# A nanobody against an azoreductase surface

The site on this NAD(P)H azoreductase from Amycolatopsis sp. CA-230715 poses a problem of fit. It mixes aromatic rings, small aliphatic side chains and a few charges across helices and loops, so a binder must cover nonpolar surface without crowding it or burying unpaired polar groups.

Target sequence: MRPGAFAYNTIRLWGETIRRESVVRSPYGDARIAPMHEADIAAVAVTALLDDGHAGAKYVLTGPESLSQREQVEIIGKATGRTIRFEELTEEQAERDGVPTMPLDYLRSAVGAPAEILPTIAEVTGRPARTFAEWAEDHAGDFR

Starting nanobody (VHH): EVQLVESGGGLVQAGGSLRLSCVASGIEDGLLGMAWYRQPPGNERDWVATIVGDIPLYADSVKGRFTVSRDNAKNTLYLQMNSLEPEDTATYYCWDWFNEIWGQGTLVTVSS

Structure prediction before any mutation:
């Protein structure tokens, strides 16, 4: 499972600058990931525990949508009623300024193609995976 | 490089308490999907507890006695273990679900 796949990570990466300045600063705005709602991940863990006594550590999970970082910021903006700017950085700028990012090699590799979408959450839990818009509504308060 | 270092293990009498810590370094994802496992002597690692975002999950054998939590400001995962039993004797490992990295473990011995 990839570190940047949790939608919840956007709070750590972007929450302070969104609250303070209505801005996200990051390299690779066009990098695409498939963010997962933590409730879906928890539901998979529960299901795995009931089936074989393990917390689902071996499952490969994705969210249901291939979204660029820019698209995620726009969705958070809609959920919060804020206009949030995306300010593109180079890797050097992000490192120099200490900007929290997903791993740079992961972001770099995620430009130029859709993120892989797997049906695993739906197959394991029996319900459709939650969208990033749904996640952003659930967490709008973390960005206000 | 991501590293996890557990601490807080030791010898404790049955009925006692310990709090384990797992300090993470090199992690960019804020300890979002973390777990505790334990390996009793001569046995395989068993799942103990998981925390996903704000959602804790527990093995039936530890529910009500153990509490998993995290402090993202300190990059630390905790396991509060109360009402310890000799069957809780094990090496306890923290595990980062996303990075698939184990810590080195901390030994807990519960004497009767």
């Amino acid at each position: 499972m990839r570190p940047g796949a949790f939608a919840y990570n956007t709070i750590r990466l972007w929450g302070e600058t969104i609250r303070r300045e209505s801005v996200v600063r990051s390299p690779y705005g066009d990098a695409r990931i498939a963010p997962m709602h933590e409730a879906d991940i928890a539901a998979v863990a529960v299901t795995a525990l009931l089936d074989d006594g393990h917390a689902g550590a071996k499952y490969v999970l994705t969210g249901p949508e291939s979204l660029s970082q820019r698209e995620q910021v726009e969705i958070i903006g809609k959920a919060t009623g804020r206009t949030i700017r995306f300010e593109e950085l180079t890797e050097e700028q992000a490192e120099r300024d200490g900007v929290p990012t997903m791993p740079l090699d992961y972001l770099r590799s995620a430009v130029g193609a859709p993120a892989e979408i797997l049906p695993t959450i739906a197959e394991v839990t029996g319900r459709p995976a939650r969208t990033f818009a749904e996640w952003a509504e659930d967490h709008a308060g973390d960005f206000r | 490089e991501v590293q996890l270092v557990e601490s807080g293990g030791g010898l404790v009498q049955a009925g006692g308490s310990l709090r384990l810590s797992c300090v993470a370094s090199g992690i960019e994802d804020g300890l979002l999907g973390m777990a505790w496992y334990r390996q009793p002597p001569g046995n395989e690692r068993d799942w103990v507890a998981t925390i996903v975002g704000d959602i804790p999950l527990y093995a039936d054998s530890v529910k009500g006695r153990f509490t998993v939590s995290r402090d993202n400001a300190k990059n630390t995962l905790y396991l509060q273990m109360n009402s310890l039993e000799p069957e809780d004797t094990a090496t306890y490992y923290c595990w980062d679900w996303f990075n698939e990295i184990w810590g080195q473990g901390t030994l807990v011995t519960v004497s009767s």

All structures and binding effects here are computed predictions, not measurements. Numbering runs sequentially along each chain and follows no antibody scheme. Every edit is in the binder, and each mutant is compared with the parent sequence, the best design so far.

## CDR1 and CDR2 around target Phe6 and Tyr8

Introducing glutamate 28 to tyrosine, glycine 53 to tyrosine and glutamate 100 to asparagine greatly decreases predicted affinity. In the parent, the backbone of binder Glu28 hydrogen-bonds to target Arg12, while binder Gly53 and Glu100 graze target Tyr8 and Met1, respectively. The mutant cannot be placed reliably, so the cause stays unknown.

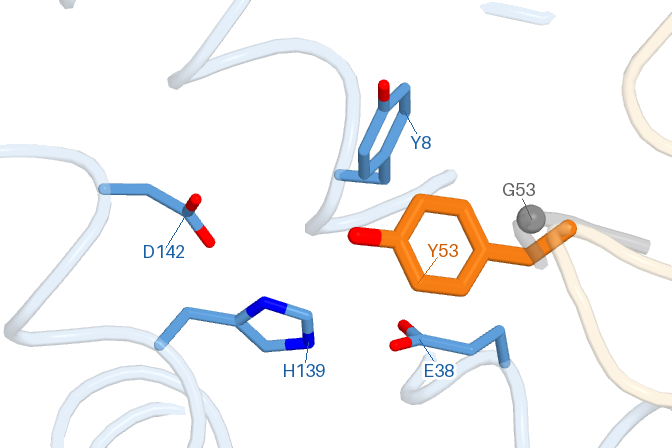
Glycine 53 to tyrosine near target Tyr8 and Glu38, with the old side chain gray, the new one orange and target residues blue. Throughout, dashed lines are the polar contacts of just the one model drawn; the text follows the consensus of the predictions, so the two can differ.

Predicted binding for the mutant with glycine 30 to histidine and leucine 32 to arginine seems far weaker than for the parent. Binder Gly30 has no steady contact, but Leu32 rests against target Phe6 and Tyr8. No dependable complex emerges; a charge may be a poor substitute for leucine beside those rings.

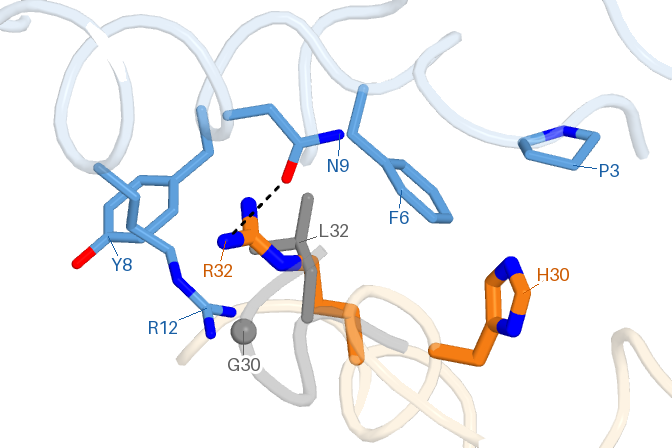
Leucine 32 to arginine and glycine 30 to histidine, with target Phe6, Tyr8 and Arg12.

With glycine 30 to threonine, leucine 32 to isoleucine and valine 52 to leucine, modelled binding goes down. Binder Val52 originally nestles among target Phe6, Glu38 and Ile41. Even these modest edits leave the docking uncertain, and none can be singled out.

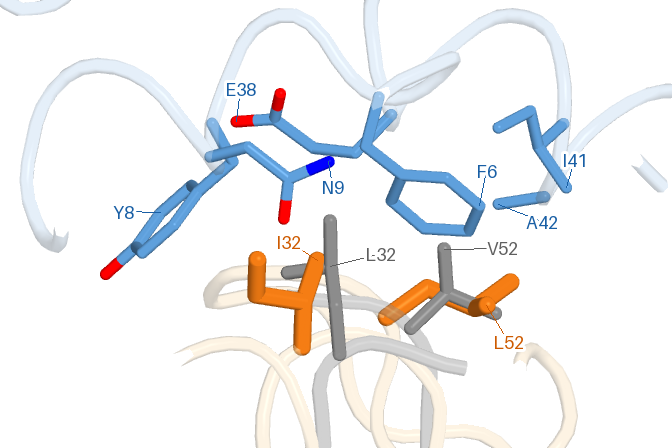
Valine 52 to leucine and leucine 32 to isoleucine, with target Phe6, Tyr8, Glu38 and Ile41.

Introducing glycine 30 to tyrosine and glycine 53 to arginine sharply lowers expected affinity. Neither binder glycine makes much contact, and the mutant has no settled position on the target. Glycine permits tight turns and close approach, either of which these loops may need. The starting design remains the parent.

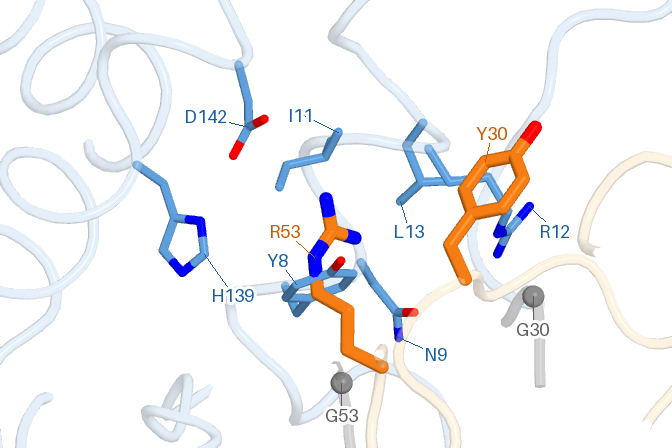
Glycine 53 to arginine and glycine 30 to tyrosine, laid onto the parent's pose near target Tyr8, Asn9 and Arg12.

## The target's N-terminus and the loop at Met102

Predicted binding for aspartate 29 to tryptophan, leucine 57 to isoleucine and tryptophan 97 to methionine seems stronger than for the parent. Binder Asp29 only brushes target Pro3, Asn9 and Arg12, whereas Trp29 lies against target Pro3, Gly4, Met102, Pro103 and Tyr106. Binder Ile57 adds target Ala42 to the existing Val46 contact.

There are costs. Binder Met97 keeps target Met1 but gives up Ile41, Ala45, Gly56 and Ala57, and binder Glu28 loses its hydrogen bond. A broad indole suits proline and methionine surfaces and plausibly outweighs these losses, although no edit is isolated. All three carry forward into the new parent sequence.

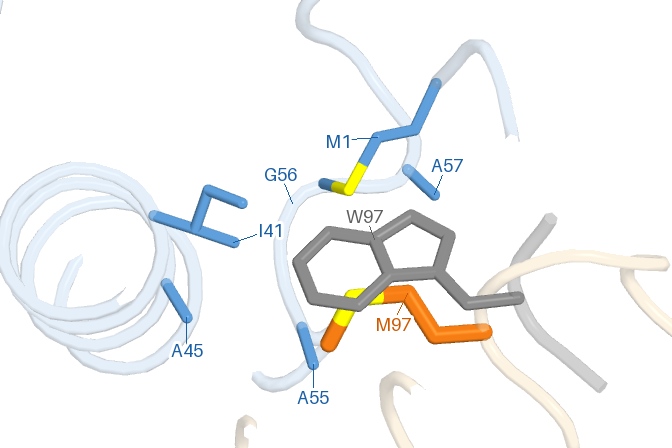
Tryptophan 97 to methionine, with target Met1, Ile41, Ala45 and Gly56.

With glycine 53 to leucine and phenylalanine 98 to tryptophan, computed binding goes down. Binder Leu53 reaches target Phe6, Tyr8 and Glu38. Binder position 98 moves from target Arg2 and Pro3 to Met1, Pro3, Phe6 and Ile41. Binder Trp29 gains a backbone hydrogen bond to target Arg12 but leaves Tyr106, and binder Asp54 loses both its hydrogen bond and its packing with target Tyr8. The added bulk may displace more useful interactions than it creates.

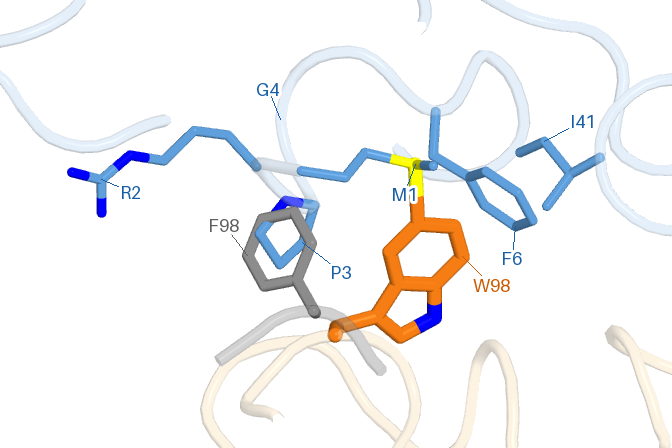
Phenylalanine 98 to tryptophan, with target Met1, Pro3, Phe6 and Ile41.

Introducing tryptophan 29 to methionine, leucine 32 to isoleucine and aspartate 54 to phenylalanine greatly decreases predicted affinity. The mutant lacks both the indole beside target Pro3 and the carboxylate that bonds to target Tyr8. Either could matter, but the complex is too uncertain to interpret.

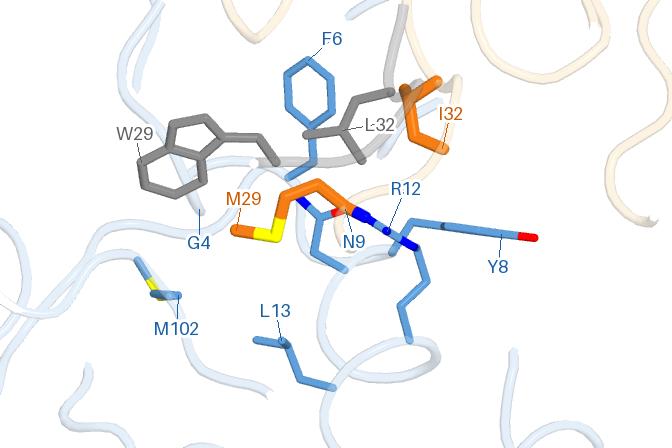
Tryptophan 29 to methionine and leucine 32 to isoleucine, with target Gly4, Phe6, Tyr8 and Met102.

Expected binding for tryptophan 29 to lysine with valine 52 to tyrosine seems much weaker than for the parent. No reliable arrangement is found. Lysine offers no flat face to the target's prolines, and tyrosine may overfill the space binder Val52 occupies among target Phe6, Glu38, Ile41 and Ala42.

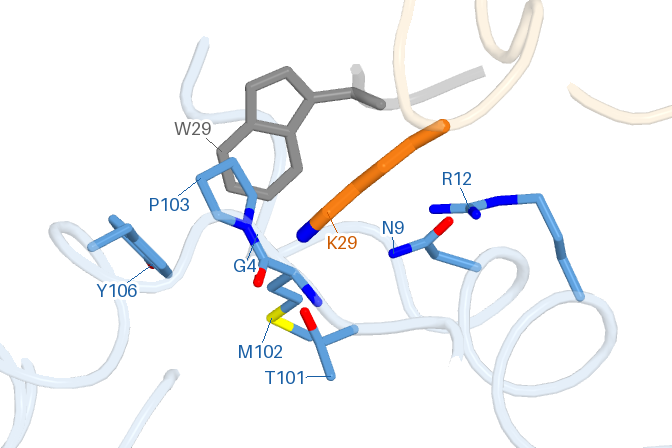
Tryptophan 29 to lysine, laid onto the parent's pose near target Gly4, Met102 and Pro103.

With tryptophan 29 to glutamine, aspartate 54 to valine and phenylalanine 98 to tyrosine, modelled binding falls steeply. New contacts cannot be read with confidence. Glutamine offers less nonpolar surface than tryptophan, and valine's side chain cannot hydrogen-bond to target Tyr8, so both are suspects. The parent is unchanged.

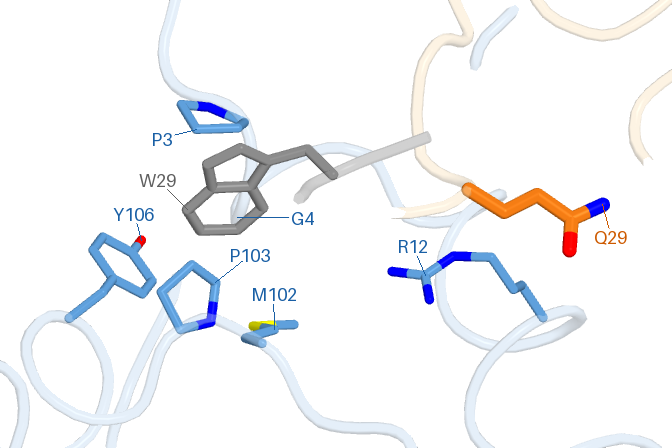
Tryptophan 29 to glutamine, laid onto the parent's pose near target Pro3, Met102 and Pro103.

## Target Phe6 and the loop at His54

Introducing leucine 32 to isoleucine, threonine 50 to leucine and phenylalanine 98 to isoleucine increases predicted affinity. Binder Ile32 adds target Tyr8 to its Phe6 contact, and Ile98 trades target Arg2 for Phe6 while keeping Pro3. Binder Leu50 sits against target Ala55, which threonine only skims.

Unedited residues join in: binder Tyr37 hydrogen-bonds to target His54, and binder Trp95 meets target His54 and Ala55. The aliphatic replacements may let this face of the nanobody seat more closely. All three edits enter the parent sequence.

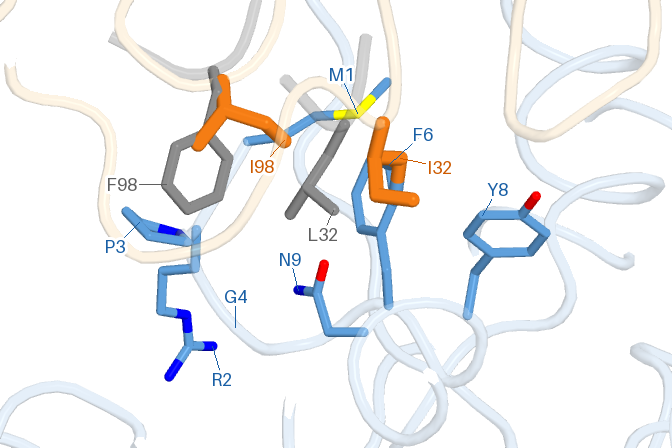
Phenylalanine 98 to isoleucine and leucine 32 to isoleucine, with target Pro3, Phe6 and Tyr8.

Predicted binding for tryptophan 29 to tyrosine, isoleucine 32 to glutamate and isoleucine 98 to phenylalanine seems weaker than for the parent. Binder Tyr29 retains only target Pro3, Glu32 only target Phe6, and Phe98 shifts to target Met1. The hydrogen bonds to target His54 and Tyr8 disappear, and binder Asp54 approaches the like-charged target Glu38. Small gains elsewhere apparently cannot compensate.

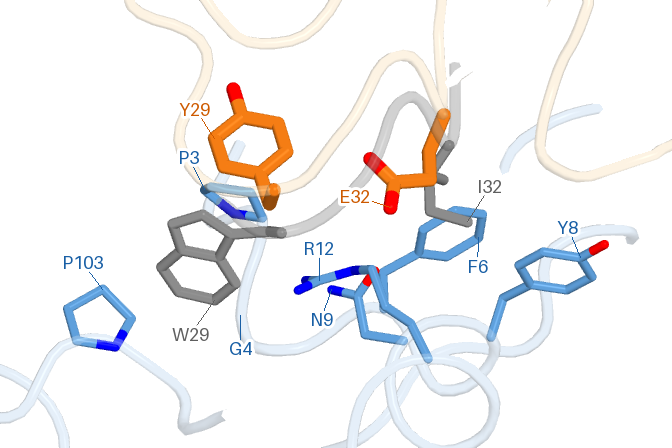
Tryptophan 29 to tyrosine and isoleucine 32 to glutamate, with target Pro3, Phe6, Tyr8 and Pro103.

With glycine 53 to phenylalanine, isoleucine 98 to leucine and glutamate 100 to aspartate, computed binding drops. Binder Phe53 gains packing against target Phe6, Tyr8 and Glu38, but binder Ile32 leaves Tyr8 and Val52 leaves Glu38, suggesting that the ring competes with its neighbors. Binder Leu98 loses target Pro3, Asp100 makes no steady contact, and the hydrogen bond to target His54 goes.

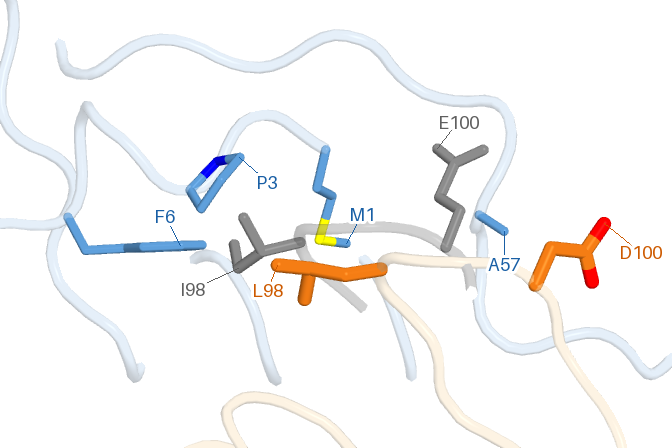
Isoleucine 98 to leucine and glutamate 100 to aspartate, with target Met1, Pro3 and Phe6.

Introducing tryptophan 29 to aspartate, methionine 97 to tryptophan and isoleucine 98 to phenylalanine, all reversions, decreases expected affinity. Binder Trp97 covers target Ile41, Ala45 and Ala55 through Ala57, and bonds to the Ala55 backbone. However, binder Tyr37 loses its hydrogen bonds to that backbone and to target His54, so the two may compete for this loop. Binder Asp29 holds only target Pro3, and Phe98 leaves target Phe6. The parent stands.

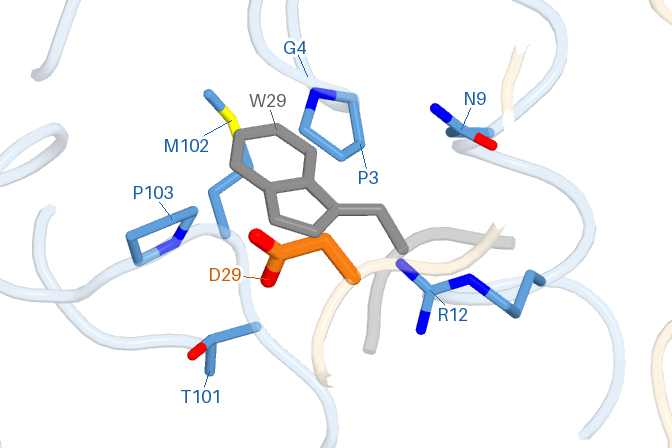
Tryptophan 29 to aspartate, with target Pro3, Gly4, Met102 and Pro103.

## Target Phe6 and the helix from Glu38 to Val46

Modelled binding for glycine 30 to lysine, isoleucine 32 to leucine and valine 52 to leucine seems far weaker than for the parent. The mutant has no trustworthy placement. Lysine might be repelled by target Arg12, which binder Gly30 grazes, or the larger residue at binder position 52 might crowd target Glu38, Ile41 and Ala42.

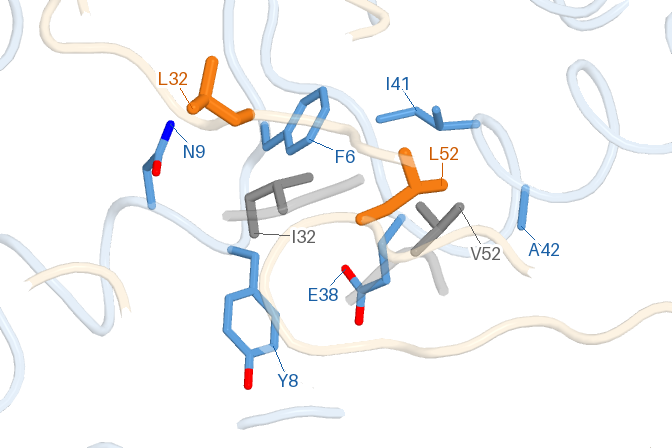
Valine 52 to leucine and isoleucine 32 to leucine, with target Phe6, Glu38, Ile41 and Ala42.

With isoleucine 32 to leucine and isoleucine 57 to leucine, predicted binding goes up. Binder Leu32 keeps target Phe6 and exchanges Tyr8 for Pro3. Binder Leu57 keeps target Val46 but releases Ala42, and binder Met97 leaves target Met1. These contacts do not explain the gain. Since leucine at 32 is tolerated here, the previous mutant's loss more likely arises at position 30 or 52. Both edits are kept.

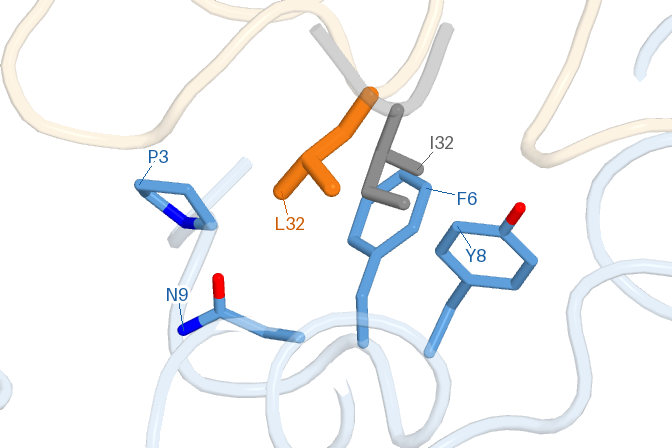
Isoleucine 32 to leucine, with target Pro3, Phe6 and Tyr8.

## What this surface asks of a binder

This last mutant is the best overall, with a confidently modelled interface and predicted binding far stronger than at the start. Its net edits are aspartate 29 to tryptophan, threonine 50 to leucine, tryptophan 97 to methionine and phenylalanine 98 to isoleucine.

Final sequence: EVQLVESGGGLVQAGGSLRLSCVASGIEWGLLGMAWYRQPPGNERDWVALIVGDIPLYADSVKGRFTVSRDNAKNTLYLQMNSLEPEDTATYYCWDMINEIWGQGTLVTVSS

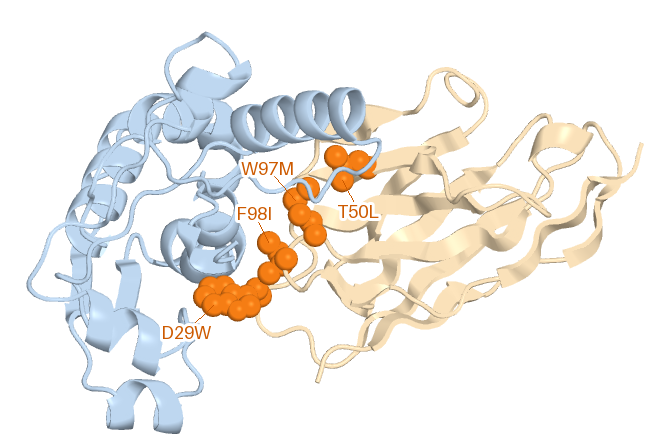
The final complex, with the target pale blue, the binder pale orange and side chains that differ from the start as orange spheres.

The predictions favor tryptophan at binder position 29, spanning target Pro3, Gly4, Met102 and Pro103, and aliphatic Leu32 and Ile98 around target Pro3 and Phe6. Nonpolar binder Val52, Ile55, Leu57 and Trp47 cover the target helix from Glu38 to Leu49. Binder Asp54 supplies a hydrogen bond to target Tyr8, while binder Tyr37, Trp95 and Trp102 gather around target His54, with Tyr37 bonding to it and to the Ala55 backbone.

The predictions disfavor mutants that replace binder Trp29, Gly30 or Gly53, enlarge Val52, put a charge at 32 or make Asp54 nonpolar. Because edits always come in combination, each preference is an inference. Overall, the models favor nonpolar side chains sized to fit, and warn against extra bulk that costs the hydrogen bonds to target Tyr8 and His54.